# Shaping a minibinder against a DUF4252 protein

The target is a DUF4252 domain-containing protein from Bacteroidales, possibly represented here by a single domain. Its binding site combines a largely hydrophobic face of β-strands with neighbouring helices and several polar side chains.

Target sequence: MSMVMTLCGITASATDLFPKLYDSPNIETIYVSKAMMMNSNKSRDILYRQLNIYDSKNLDDLYIYTARTPEGIELADKELDSFKNKNKNLEILMRTKTEKEESVIYGIPSDNSGLYSTLIIMNHGKNFSMIVLTGKISLNFGQGG

The binder has 63 residues and meets this site mainly through the first two of its three helices.

Starting design: NPPSSPRESIRQLAHNLYLFLYYLAGQEKDGELRRRRQRRIASAVRVAGLDVPAARREGEALQ

All structures and outcomes below are computed predictions, untested by experiment. Each variant is made from the running best, initially the starting design, and compared with it.

## 1. Positions 10, 11 and 20

With aspartate in place of Ile10, tyrosine in place of Arg11 and glutamine in place of Phe20, the variant is predicted to be a far weaker binder. In the binder's first helix, Ile10 and Phe20 cover largely hydrophobic patches, while Arg11 forms a salt bridge with target Glu101. Burying polar groups and losing that bridge could both be costly, but the variant has no reliable pose and the effects cannot be separated.

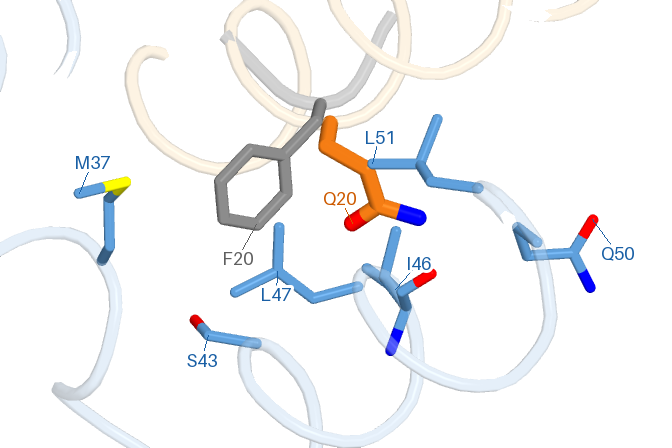
Glutamine (orange) in place of Phe20 (gray), laid onto the earlier pose, with target Met37, Ser43, Ile46, Leu47 and Leu51 (blue). The close-ups each come from a single predicted structure, whose polar contacts are dashed; the description keeps to bonds found in a majority of the models.

## 2. Position 20

With leucine in place of Phe20, the complex is expected to form less readily. The original ring lies against target Met37, Ser43, Ile46, Leu47 and Leu51. Leucine is hydrophobic but smaller, and may fill this helical patch less completely, although its placement is uncertain.

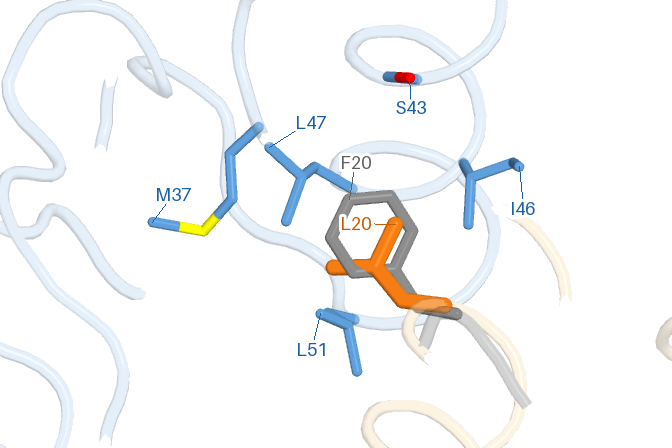
Leucine in place of Phe20, beside target Met37, Ile46, Leu47 and Leu51.

## 3. Position 23

With proline in place of Tyr23, predicted binding weakens. The tyrosine rests against target Lys42, Ser43 and Ile46. No dependable pose emerges, but proline removes the aromatic surface and, lacking a backbone amide hydrogen, probably disturbs the first helix.

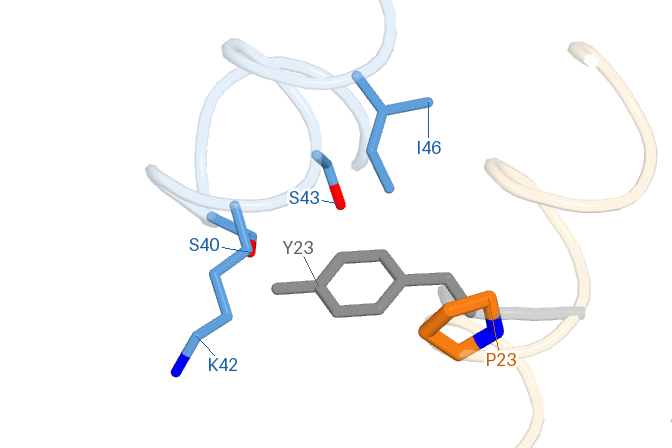
Proline in place of Tyr23, near target Lys42, Ser43 and Ile46.

## 4. Position 62

With tyrosine in place of Leu62, modelled binding appears essentially unaffected. This third-helix leucine touches target Ile46 and makes a backbone hydrogen bond to target Lys42, whereas tyrosine keeps no consistent contact. The contacts do not explain why that loss is tolerated, and the leucine stays.

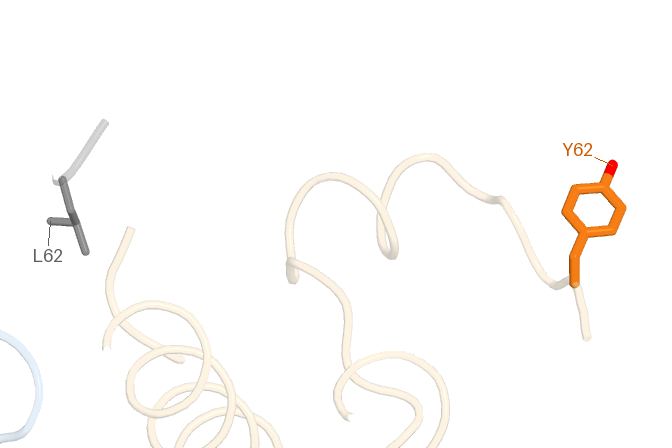
Tyrosine in place of binder Leu62, with the old binder laid onto the new pose and no target residue near enough to draw.

## 5. Positions 6, 20 and 47

With leucine in place of Pro6, valine in place of Phe20 and glutamate in place of Val47, the binder is predicted to underperform the running best. Binder Pro6 only grazes the target, but Val47, in the second helix, sits against target Thr66 and Asn127. Adding charge there or shrinking the side chain at position 20 could account for the decline, though the new arrangement is unresolved.

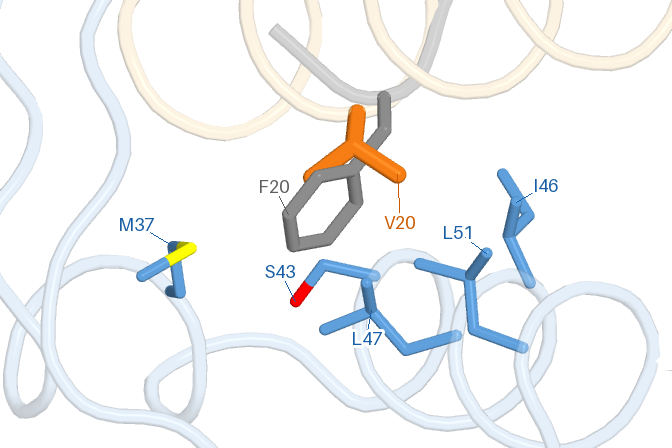
Valine in place of Phe20, beside target Met37, Ile46, Leu47 and Leu51.

## 6. Position 7

The variant with tyrosine in place of Arg7 roughly ties with the running best on predicted affinity. Arginine, early in the first helix, touches target Thr96 and forms a salt bridge with Glu101. Tyrosine lies against both, reaches target Ser103 and hydrogen-bonds to the glutamate, which may offset the lost charge pairing. The change is not carried forward.

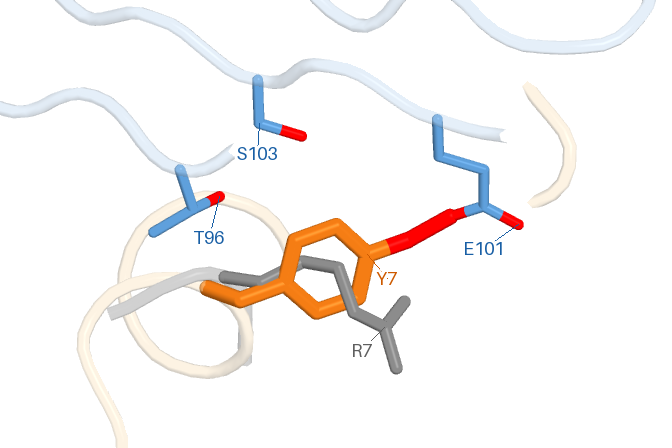
Tyrosine in place of Arg7, with target Thr96, Glu101 and Ser103.

## 7. Positions 10, 23 and 37

Valine in place of Ile10, valine in place of Tyr23 and alanine in place of Arg37 give a binder predicted to be weaker. Each shortens a contacting side chain: position 10 meets the target's strands around Ile105, position 23 its helix around Ile46, and position 37 its Met5 and Leu7. Lost packing is a plausible cause, but there is no trustworthy pose to confirm it.

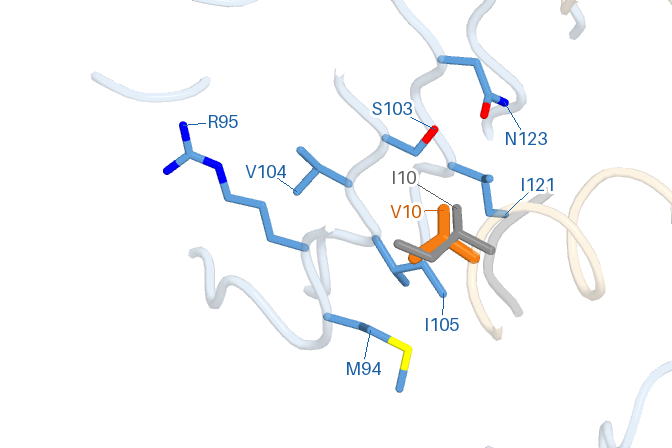
Valine in place of Ile10, near target Met94, Ser103, Val104 and Ile105.

## 8. Position 17

With isoleucine in place of Leu17, the complex is predicted to form far more readily. This first-helix position keeps its contacts with target Leu51 and Ile131 and exchanges target Leu133 for target Leu62, while binder Asn16 loses contact with target Leu51. Because the two side chains are isomers, the gain probably comes from shape, with branching nearer the backbone better suiting this hydrophobic pocket. The variant becomes the running best.

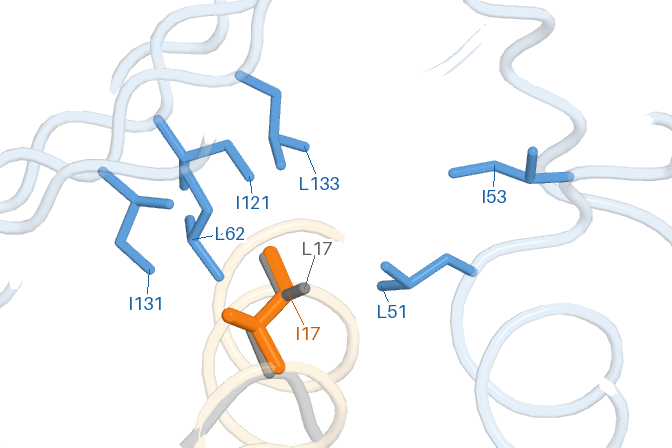
Isoleucine in place of Leu17, among target Leu51, Leu62, Ile131 and Leu133.

## 9. Position 20

With isoleucine in place of Phe20, computed binding weakens sharply. Both side chains touch target Met37, Ser43, Ile46 and Leu47, so the contacts alone do not explain the loss. Together with the leucine variant, it suggests that this patch prefers a broad aromatic ring to a smaller aliphatic group.

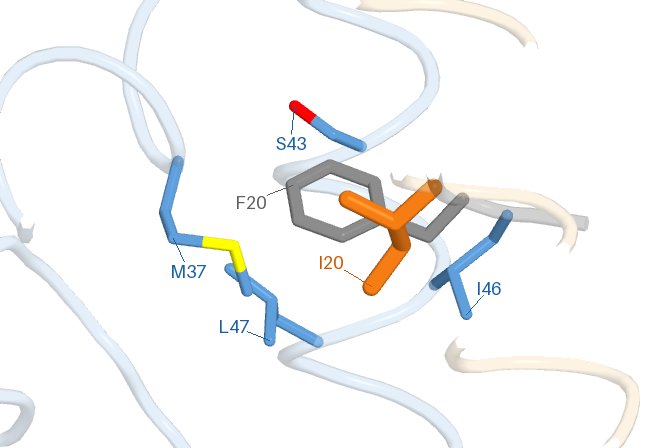
Isoleucine in place of Phe20, with target Met37, Ser43, Ile46 and Leu47.

## 10. Position 43

With tyrosine in place of the binder's Ser43, modelled binding appears diminished. Tyrosine retains a hydrogen bond to target Arg68 and adds packing against it, but binder Val47 loses contact with target Thr66. The bulky ring may nudge the second helix away from its seat.

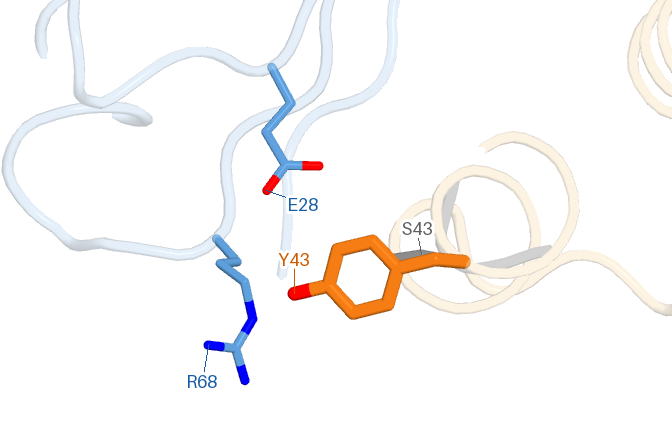
Tyrosine in place of binder Ser43, near target Glu28 and Arg68.

## 11. Positions 13, 24 and 43

With phenylalanine in place of Leu13, methionine in place of Leu24 and tryptophan in place of Ser43, the binder is predicted to fall far short of the running best. Phenylalanine adds contacts with target Leu139 and Phe141, and methionine with target Val32. However, position 43 loses its hydrogen bond to target Arg68, binder Arg40 loses one to the backbone of target Met3, and binder Val47 leaves target Thr66. The added bulk may displace more than it secures.

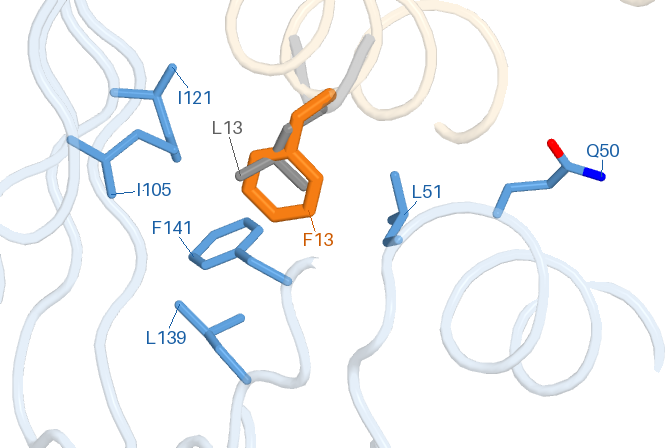
Phenylalanine in place of Leu13, among target Leu51, Ile121, Leu139 and Phe141.

## 12. Positions 18, 23 and 62

The variant with phenylalanine in place of both Tyr18 and Tyr23 and isoleucine in place of Leu62 loses on predicted affinity. Both rings keep their packing partners, but position 18 can no longer hydrogen-bond to target Ser129. Binder Ile62 makes no lasting contact, and binder Leu24 parts from target Met37. No single loss can be assigned the blame.

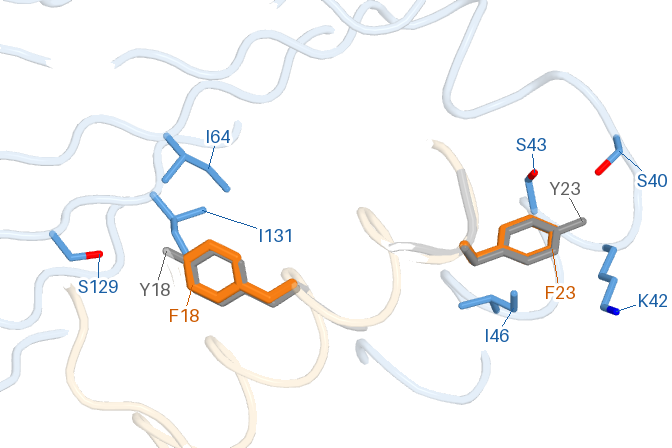
Phenylalanine in place of Tyr23 and Tyr18, with target Lys42, Ile46, Ile64, Ser129 and Ile131.

## 13. Positions 10, 37 and 63

Phenylalanine in place of Ile10, asparagine in place of Arg37 and leucine in place of Gln63 give a binder predicted to be far stronger. The new ring gives up target Met94, keeps Ser103 and Ile105, and spreads across Val104, Ile121, Met122 and Asn123. Binder Asn37 still meets target Met5 and Leu7, though without arginine's hydrogen bond to the Thr6 backbone, and binder Leu63 preserves the backbone bond to target Lys42.

Elsewhere, hydrogen bonds form from binder Tyr23 to target Ser43 and from binder Ser43 to target Glu28, while those from binder Tyr18 and Arg40 disappear. Wider coverage of the strands may explain the gain, but no change is tested alone. All three pass into the new running best.

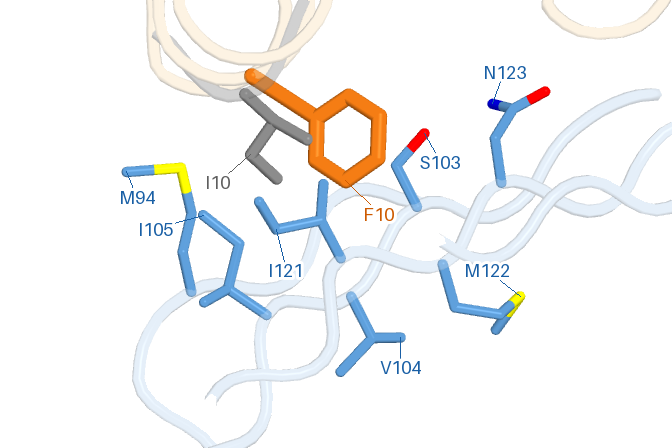
Phenylalanine in place of Ile10, with target Ser103, Ile105, Ile121, Met122 and Asn123.

## 14. Positions 10, 18 and 43

With leucine in place of Phe10, phenylalanine in place of Tyr18 and aspartate in place of binder Ser43, the complex is expected to form far less readily. Leucine no longer reaches target Ile121, Met122 or Asn123, while packing at position 18 is unchanged. Aspartate loses serine's hydrogen bonds and brings negative charge close to target Glu28. Reduced coverage and repulsion may both contribute.

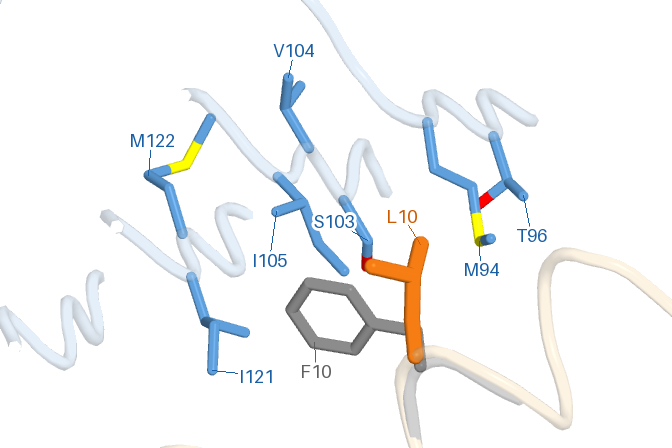
Leucine in place of Phe10, near target Met94, Thr96, Ile105 and Ile121.

## 15. Position 62

With tryptophan in place of the binder's Leu62, predicted binding weakens. Tryptophan maintains the contacts with target Lys42 and Ile46 and adds Gln50, yet binder Leu13 loses target Phe141. The large ring may shift the binder enough to loosen packing elsewhere.

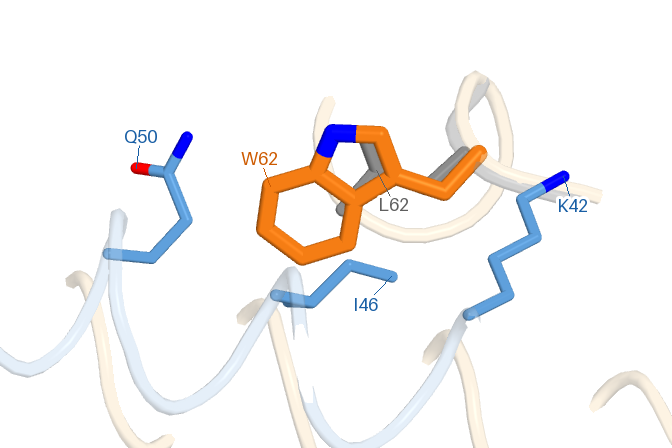
Tryptophan in place of binder Leu62, beside target Lys42, Ile46 and Gln50.

## 16. Positions 9, 27 and 44

With alanine in place of Ser9 and lysine in place of both Gln27 and Ala44, modelled binding appears greatly diminished. Position 9 keeps its partners, and position 27 adds a hydrogen bond to target Ser43. Where binder Ala44 scarcely reached the strands, lysine presses against target Thr29, Ile30, Ile64 and Thr66 and forms new hydrogen bonds. Meanwhile, binder Leu21 and Arg40 lose target Ile30 and Met5, respectively. Crowding and charge burial may outweigh the added contacts.

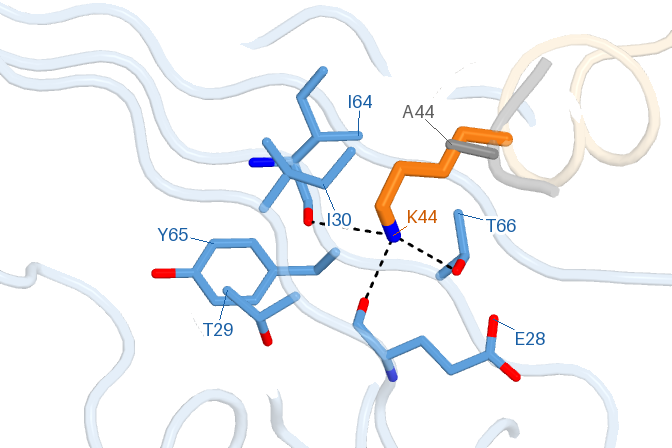
Lysine in place of Ala44, among target Glu28, Ile30, Ile64 and Thr66.

## 17. Positions 47, 48 and 62

With threonine in place of Val47, methionine in place of Ala48 and phenylalanine in place of Leu62, the binder is predicted to trail the running best by a wide margin. Threonine adds polarity where valine meets target Thr66 and Asn127, and methionine adds bulk where alanine brushes target Asn123 and Ser129. Phenylalanine enlarges the side chain beside target Ile46. Any of these could interfere, and the variant cannot be placed with confidence.

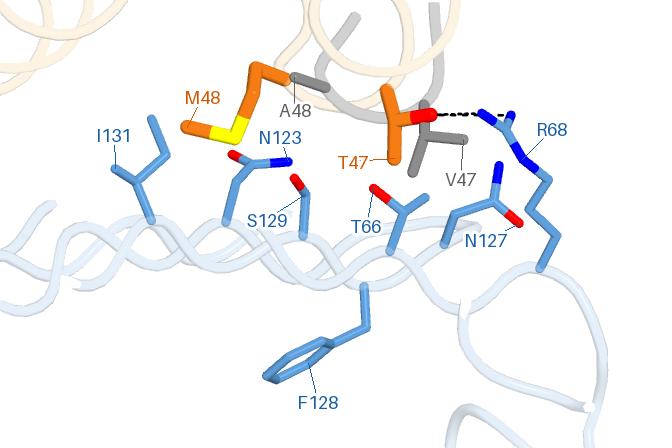
Threonine in place of Val47 and methionine in place of Ala48, near target Thr66, Asn123, Asn127 and Ser129.

## 18. Positions 19, 20 and 48

The variant with arginine in place of Leu19, serine in place of Phe20 and leucine in place of Ala48 loses heavily on predicted affinity. Its bound geometry is uncertain. Losing the ring at position 20 probably hurts, as before, but replacing the leucine beside target Gln50 and enlarging position 48 may also matter.

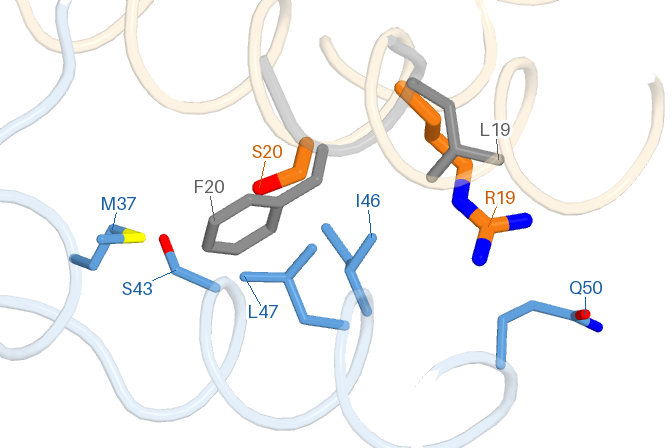
Serine in place of Phe20 and arginine in place of Leu19, with target Met37, Ile46, Leu47 and Gln50.

## What this target wants from a binder

The overall best is variant 13, which differs from the start by Phe10, Ile17, Asn37 and Leu63. It has a confidently modelled interface and is predicted to bind far better than the starting design.

Final design: NPPSSPRESFRQLAHNIYLFLYYLAGQEKDGELRRRNQRRIASAVRVAGLDVPAARREGEALL

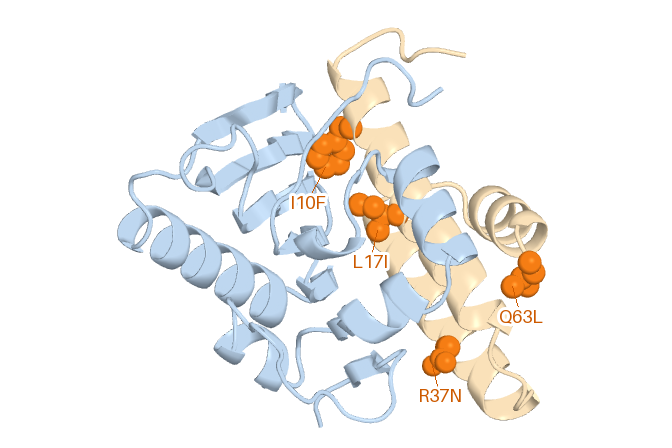
The final complex, with the target pale blue, the binder pale orange and side chains that differ from the start as orange spheres.

The predictions favor a first helix that carries the interface with well-fitted hydrophobic side chains. Single changes support isoleucine at binder position 17 and phenylalanine at 20. Phenylalanine at 10 covers the target's strands broadly, although its support comes only from combined changes. Tyrosines at 18 and 23 add packing, and position 7 accepts either arginine or tyrosine beside target Glu101.

In the second helix, the predictions favor a small hydrogen-bonding serine at 43 and, less certainly, alanines at 44 and 48 with valine at 47. They disfavor smaller side chains at 20, proline at 23, tryptophan at 62, and bulk, or possibly negative charge, at 43. A larger side chain is best avoided where its new contacts seem to come at the cost of the surrounding fit.